The target was the acyl-coenzyme A thioesterase THEM4 from Chloroflexota, or possibly one domain of it. The site lay across several strands and their neighboring loops, where arginines mingle with nonpolar side chains, and extended onto a helix.

Target sequence: MALIPEFLDESLPAINADSTDHGCFGCGDGNPHGLRLRFRPYPAGGVWGRFVPSELHQGYLSMTHGGITATILDEAMSWAITNAGDIGVTARMTLSFRNPAHVGESLVVLADVQQRRGRLIDAAATLYRERDGAIIAQAEGRFMRVTQEQAAAWAVAYAADTPDSVFGRAATRNASS

Starting minibinder, 75 residues: MARYTREQLEEIAWEILDDMVDNGLIDDEFVDDYLVGYFYMPEEDREELARILRELLAEYKASGESKSFRRRRRR

In silico complex, binder last:
């Protein structure tokens, strides 16, 4: 997953634009403290998103808290999986922190599905500093596809009004497979 | 949340075992990963599901990873 600046076109519709009316800390508009992350297709594969940390996301001395970085990576991997047609929950995540992310710096995350083995889905994500392409952190995640019953319940709970959204289609697909 | 019967948990355990075997994920470490997908299940039921699944997986391995083992599926 290489950061290619020409691929960061925010005029593209976000894949999760129709799935924001909820309280998720990562992408929900109903969470006043949430990150409101938005993801778009990345032409080389997977999805990308941009985030600018504020002082509300601070850890030590103007640095972004490592937990905020972890949230960005987890959310990006989850949306890469959803964009690929599956609804999964995080079972494991391994993070490597490479460089600090300072408050006010624009960050770009790339995530993609790496492989599927039945209901087990491996994904990876890299968080970049947009200015110079430096790697802030990297994650590998193992996700477990939800059951057909749970996918059906989530299609009703989160996509009843948006069945043709990326989330709605993935939940419907997983409810029937 | 509603409690699961033993029969329901056994059926779920066999479904999980089928997926694990079909994909070569037969080490005990994968049991915990699979159980994350049942996060909605009451904790006591999920613990029982884990125990049943570990027993089935051990029996599968003791059978020599027999292709006929899963045809003995009950109910």
């Amino acid at each position: 997953m290489a950061l290619i600046p020409e691929f960061l076109d925010e005029s593209l519709p976000a894949i999760n634009a129709d799935s924001t009316d909820h309280g998720c800390f990562g992408c929900g508009d109903g969470n006043p403290h949430g990150l409101r992350l938005r993801f778009r297709p990345y032409p080389a594969g997977g999805v990308w998103g941009r985030f600018v940390p504020s002082e509300l996301h601070q850890g030590y001395l103007s640095m972004t808290h490592g937990g905020i970085t972890a949230t960005i990576l987890d959310e990006a991997m989850s949306w890469a999986i959803t964009n690929a047609g599956d609804i999964g929950v995080t079972a494991r995540m391994t993070l490597s922190f490479r460089n600090p992310a300072h408050v006010g710096e624009s960050l770009v995350v790339l995530a993609d599905v790496q492989q599927r083995r039945g209901r087990l889905i491996d994904a990876a994500a890299t968080l970049y500093r947009e200015r110079d392409g430096a790697i802030i952190a990297q994650a590998e995640g193992r996700f477990m596809r939800v059951t057909q019953e749970q996918a059906a319940a989530w299609a009703v709970a989160y996509a009843a009004d948006t069945p043709d959204s990326v989330f709605g289609r993935a939940a419907t697909r997983n409810a029937s497979s | 949340m509603a409690r699961y019967t033993r029969e329901q948990l056994e059926e779920i355990a066999w479904e999980i075992l089928d997926d694990m075997v079909d994909n070569g994920l037969i080490d005990d470490e994968f049991v915990d990963d699979y159980l994350v997908g049942y996060f909605y299940m009451p904790e006591e039921d999920r613990e029982e599901l884990a125990r049943i699944l570990r027993e089935l997986l051990a029996e599968y391995k003791a059978s020599g990873e027999s292709k006929s083992f899963r045809r003995r599926r009950r109910r």

All structures were computed, and every verdict on binding came from a prediction about the interface, not a measurement.

The binder's first helix and the following loop lay against target residues Arg117 to Leu120. Its second helix crossed the strands, and beyond it Phe39 and Tyr40 reached toward target Gln150.

The first mutant, Arg3Lys + Ile26Thr, changed two loop residues with no steady hold on the target. The calculation favored it, and it became the current lead. Neither new residue made a lasting contact, so the interface did not explain the gain, and neither replacement could be credited alone.

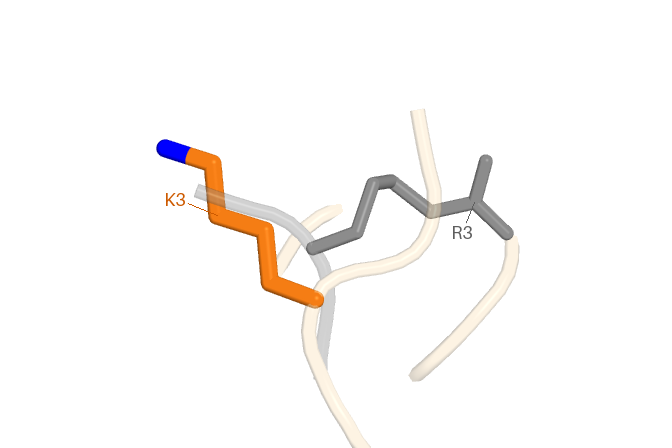
Arg3Lys, with the old side chain gray and the new one orange; target residues, blue in other close-ups, are too distant to appear. These views use one predicted model apiece and draw its polar contacts as dashes; some don't hold up in repeat predictions, and the text doesn't count them.

Glu15Asp shortened an acidic side chain in the first helix that only grazed target Arg119. This was also favored and was carried forward. Asp15 still barely reached the arginine, leaving no clear structural reason for the preference.

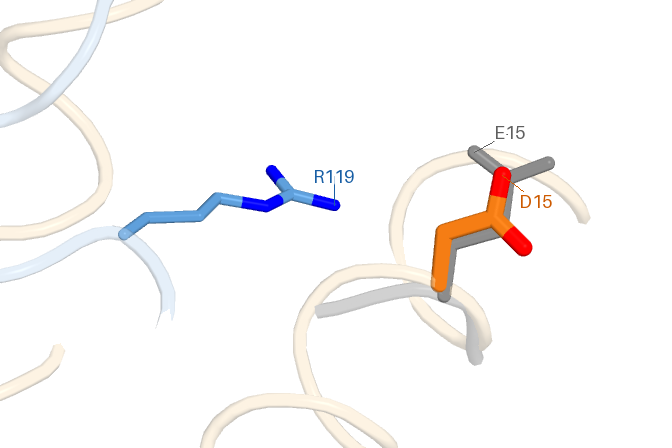
Glu15Asp beside target Arg119.

Leu25Met altered the loop between the helices, where leucine rested against target Arg117 and Leu120. It was strongly disfavored. Methionine kept those partners, and binder Asp15 and Asp19 gained salt bridges to target Arg119, but binder Phe30 came away from Leu120. Branched leucine may have organized this nonpolar cluster better than flexible methionine.

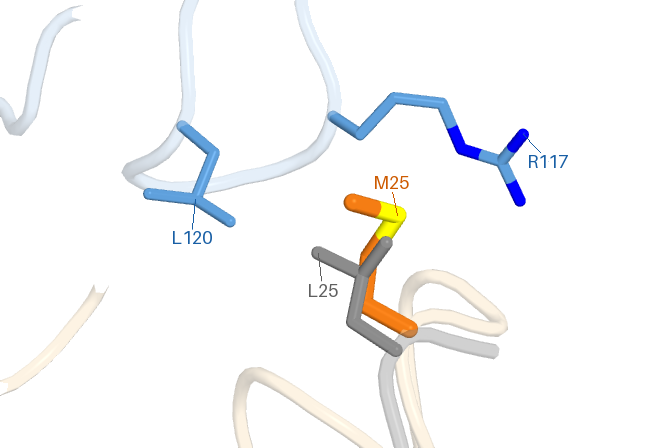
Leu25Met with target Arg117 and Leu120.

In the second helix, Asp33Glu lengthened a residue that lay against target Ala91, Arg92 and Arg142 and formed salt bridges with the arginines. The calculation disfavored it. Glu33 kept the bridges but no longer packed against Arg92, and the backbone hydrogen bond between binder Glu29 and Arg92 disappeared. The extra methylene probably loosened a close fit.

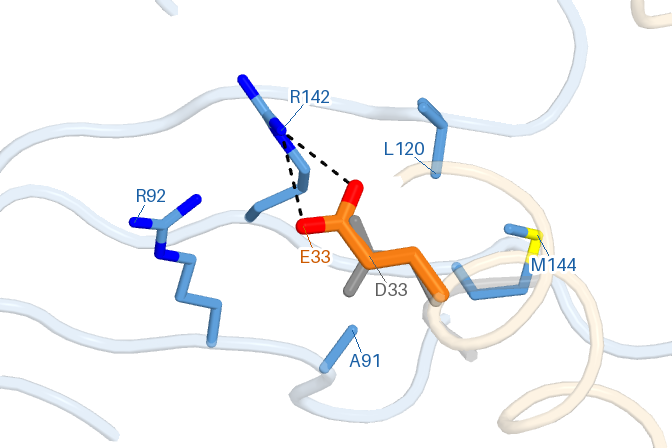
Asp33Glu among target Ala91, Arg92, Leu120, Arg142 and Met144.

Asp15Glu + Asp19Glu extended two acids in the first helix. Asp15 had skimmed target Arg119, whereas Asp19 sat against Gly118 and Arg119 and hydrogen-bonded to the latter's backbone. The pair was heavily disfavored. Glu19 traded those contacts for a salt bridge to Arg119, Glu15 held nothing steadily, and binder Glu29 lost its backbone bond to target Arg92. Losing the grip on the target's main chain plausibly hurt, though the mutant also undid the earlier gain at position 15.

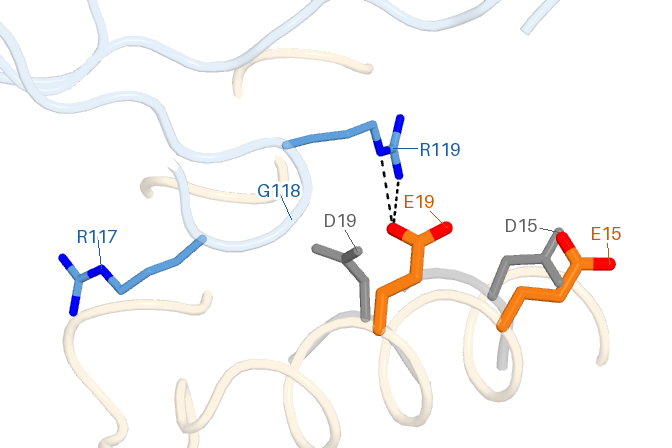
Asp15Glu + Asp19Glu near target Arg117, Gly118 and Arg119.

Leu25Glu put a charge where leucine met target Arg117 and Leu120. It was disfavored by the calculation. Glu25 formed salt bridges with target Arg117 and Arg142, but binder Phe30 left Leu120, and the hydrogen bonds from binder Asn23 to target Gly118 and from Glu29 to Arg92 were lost. Charge pairing apparently could not make up for the disturbed packing.

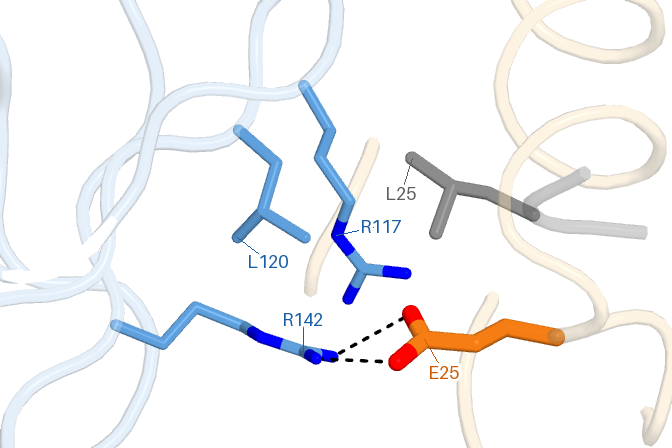
Leu25Glu with target Arg117, Leu120 and Arg142.

Leu25Ala + Asp33Glu trimmed the same leucine while lengthening the aspartate that engaged target Ala91, Arg92 and Arg142. The calculation disfavored this by a wide margin. Ala25 scarcely reached target Leu120, and Glu33 retained Ala91 and the bridge to Arg142 but let go of Arg92. Since Asp33Glu alone had cost less, removing the leucine's bulk probably added to the damage.

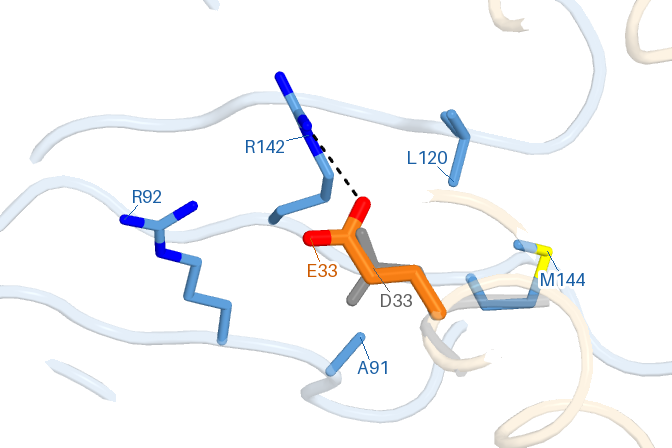
The Asp33Glu replacement of this pair, with target Ala91, Arg92, Leu120, Arg142 and Met144.

Ile16Trp placed a large ring in the first helix, where isoleucine had just brushed target Arg119. This mutant was strongly disfavored. Tryptophan lay against target Arg119 and Met144, while binder Tyr38 lost its hydrogen bond to Arg119. The ring may have crowded the arginine out of a useful position.

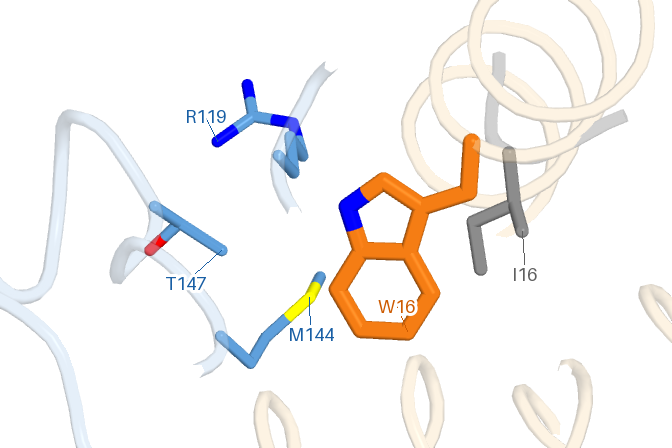
Ile16Trp with target Arg119, Met144 and Thr147.

Gly37Ala added a methyl group in the second helix, at a glycine in slight contact with target Met144 and Thr147. The calculation favored it, and Ala37 joined the current lead. Alanine lightly touched target Val89 and the stretch from Met144 to Thr147, and binder Asp15 and Asp19 gained salt bridges to Arg119. Those bridges had also appeared with Leu25Met, so a steadier helix or the filling of a shallow gap seemed a likelier explanation.

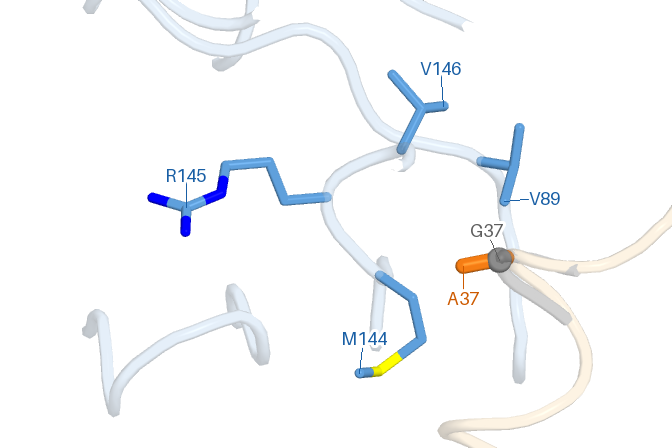
Gly37Ala facing target Val89, Met144, Arg145 and Val146.

Ala37Gln then put a longer, polar side chain in place of that lightly touching methyl. It was disfavored. Glutamine hydrogen-bonded to target Arg119 and the backbone of Arg145, while binder Glu29 lost a salt bridge to Arg92. The new bonds perhaps failed to repay the cost of fitting and desolvating an amide in a tight space.

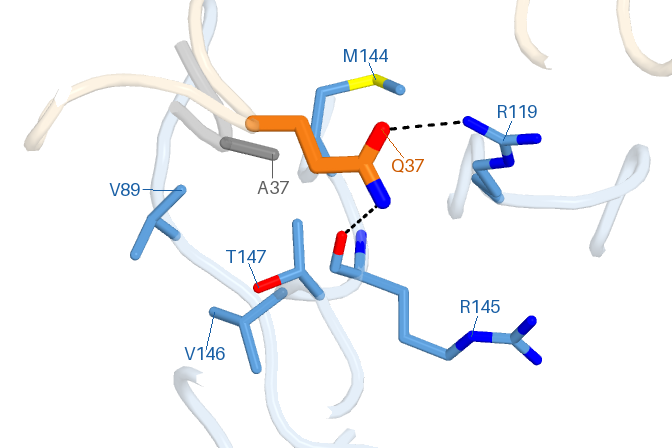
Ala37Gln with target Val89, Arg119 and Met144 through Thr147.

Glu29Gln neutralized a second-helix residue that held target Arg92 through a salt bridge and a backbone hydrogen bond. The calculation was essentially indifferent, and the current lead kept glutamate. Gln29 preserved only the backbone bond, suggesting that this salt bridge mattered little and was unlikely to explain the Ala37Gln result.

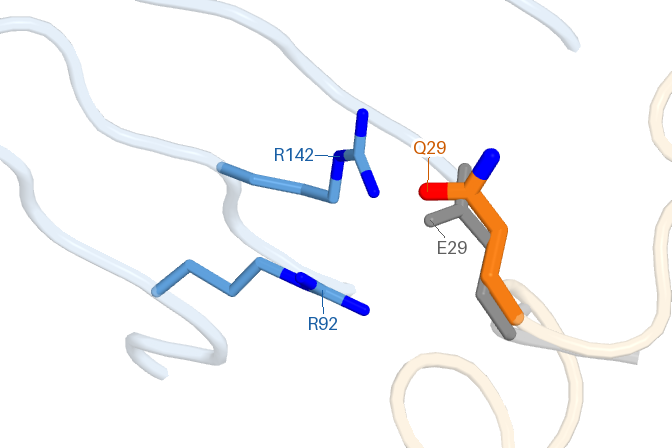
Glu29Gln near target Arg92 and Arg142.

Leu25Met was tried again, now alongside Ala37, with the leucine still resting on target Arg117 and Leu120. It was disfavored, though less severely than before. Methionine touched the same residues, and this time binder Phe30 kept its contact. The contacts gave no reason for the remaining penalty, which may have reflected side-chain shape.

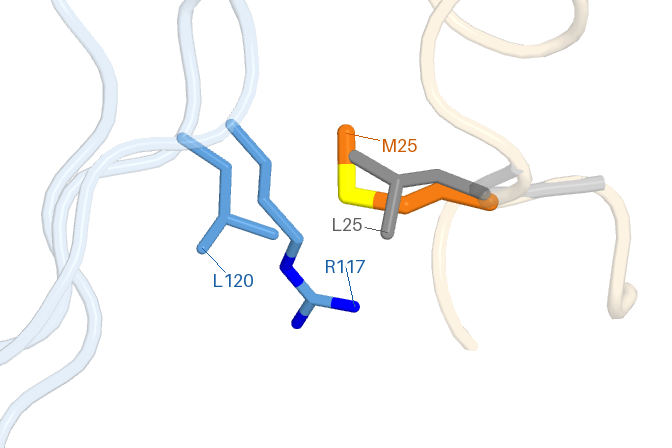
Leu25Met in the Ala37 background, with target Arg117 and Leu120.

Asp33Glu also returned in this background, where aspartate still nestled against target Ala91, Arg92 and Arg142. Again the calculation disfavored it. Glu33 bridged to the arginines but packed only against Ala91. Every mutant carrying Glu33 had lost the packing against Arg92, which suggested that length mattered even when charge was preserved.

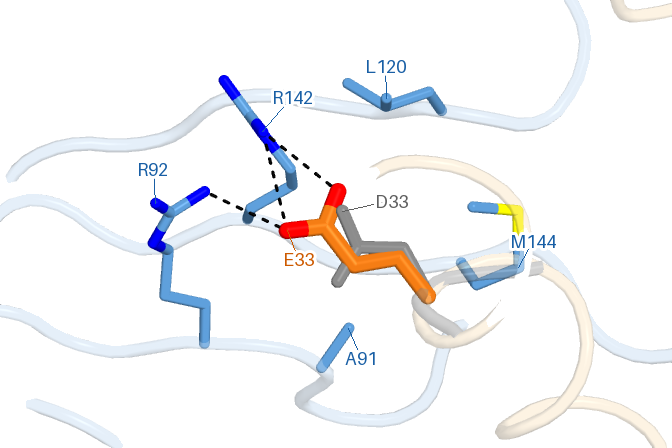
Asp33Glu in the Ala37 background, with target Ala91, Arg92, Leu120, Arg142 and Met144.

Ala37Met introduced a long nonpolar chain where alanine skimmed target Val89 and Met144 through Thr147. The replacement was disfavored. Methionine pressed against target Arg119 and Met144, but Arg119 lost its backbone hydrogen bond with binder Asp15 and its salt bridge with Asp19, and binder Phe39 left Val89. With glutamine and methionine both disfavored, size seemed the common problem.

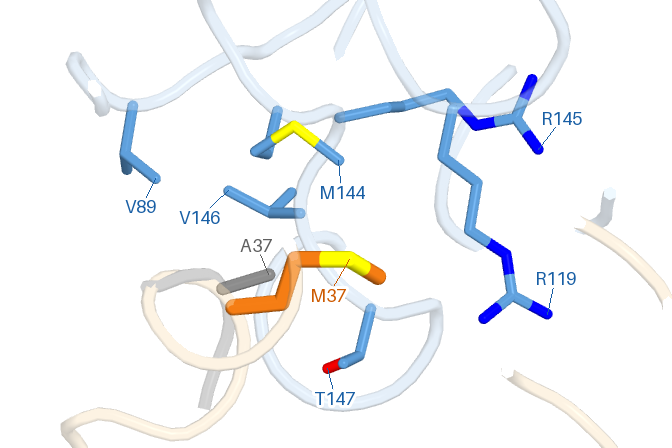
Ala37Met with target Val89, Arg119 and Met144 through Thr147.

Asp15Met + Ile16Glu moved an acid one step along the first helix. Asp15 had held target Arg119 by a salt bridge and a backbone hydrogen bond, while Ile16 hardly touched it. The calculation strongly disfavored the pair. Glu16 made its own bridge to Arg119, but Met15 had no steady partner, and binder Asp19 and Tyr34 stopped packing against the arginine, with Asp19 losing its bridge too. The relocated charge may have drawn Arg119 away from its partners, although the two replacements were not separated.

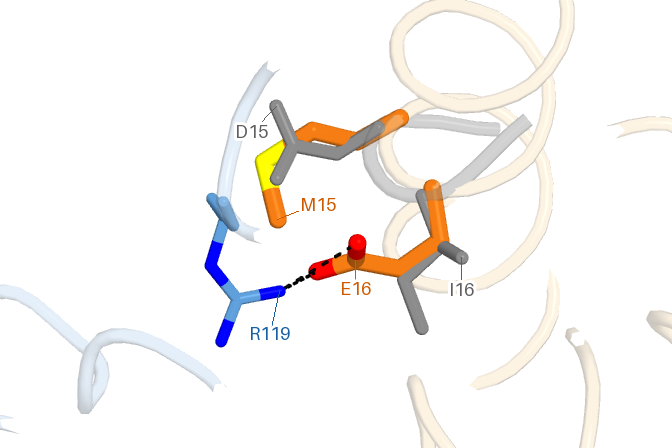
Asp15Met + Ile16Glu beside target Arg119.

Tyr40Leu replaced an aromatic residue in the loop after the second helix, where it lay on target Thr147 and Gln150. It was neither clearly favored nor disfavored, and tyrosine stayed. Leucine kept only the Gln150 contact, so the ring and its reach to Thr147 appeared dispensable.

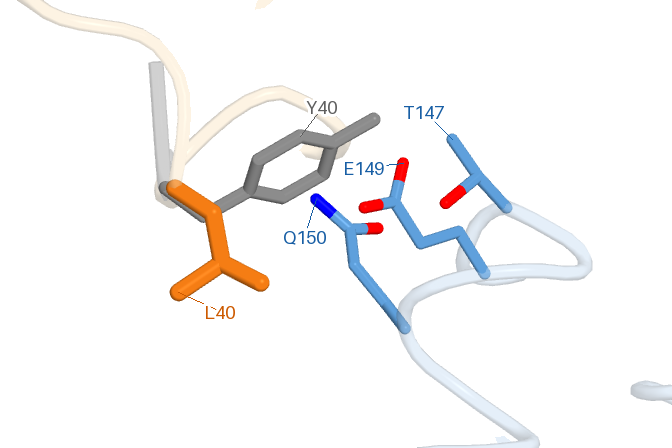
Tyr40Leu with target Thr147, Glu149 and Gln150.

The best design overall carried Arg3Lys + Glu15Asp + Ile26Thr + Gly37Ala. The calculation favored it greatly over the start, and its interface was predicted with confidence.

Final sequence: MAKYTREQLEEIAWDILDDMVDNGLTDDEFVDDYLVAYFYMPEEDREELARILRELLAEYKASGESKSFRRRRRR

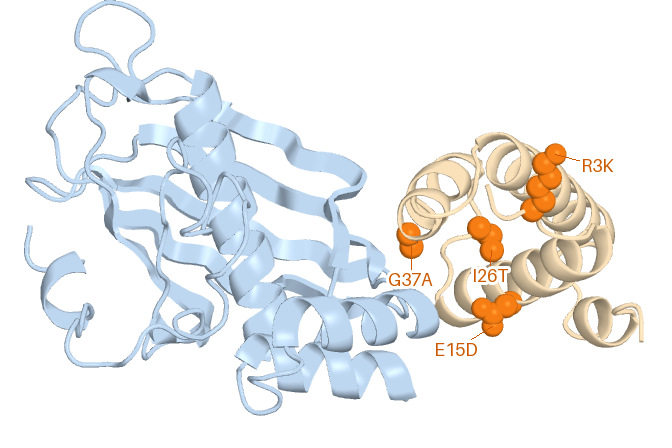
The final complex, with the target pale blue, the binder pale orange and side chains that differ from the start as orange spheres.

Against this target, the predictions favored short acids fitted closely to the arginines: binder Asp15 and Asp19 at target Arg119, and Asp33 at Arg92 and Arg142. They preferred leucine at binder position 25, against target Arg117 and Leu120, and alanine at 37 over glycine or the longer chains tried. The rest of the modelled interface, never varied, placed binder Asn23 at the backbone of target Gly118, Phe30 on Leu120 and Arg142, Tyr34 and Tyr38 around Arg119, Val36 on Val89 and Ala91, and Phe39 on Val89, Gln150 and Trp154. Binder positions 29 and 40 tolerated glutamine and leucine, respectively.

The predictions argued against lengthening the aspartates, exchanging Leu25, shifting the acid from position 15 to 16, or putting bulky side chains at 16 or 37. They did not reward a new salt bridge or extra packing that came at the expense of the existing close fit and hydrogen bonds.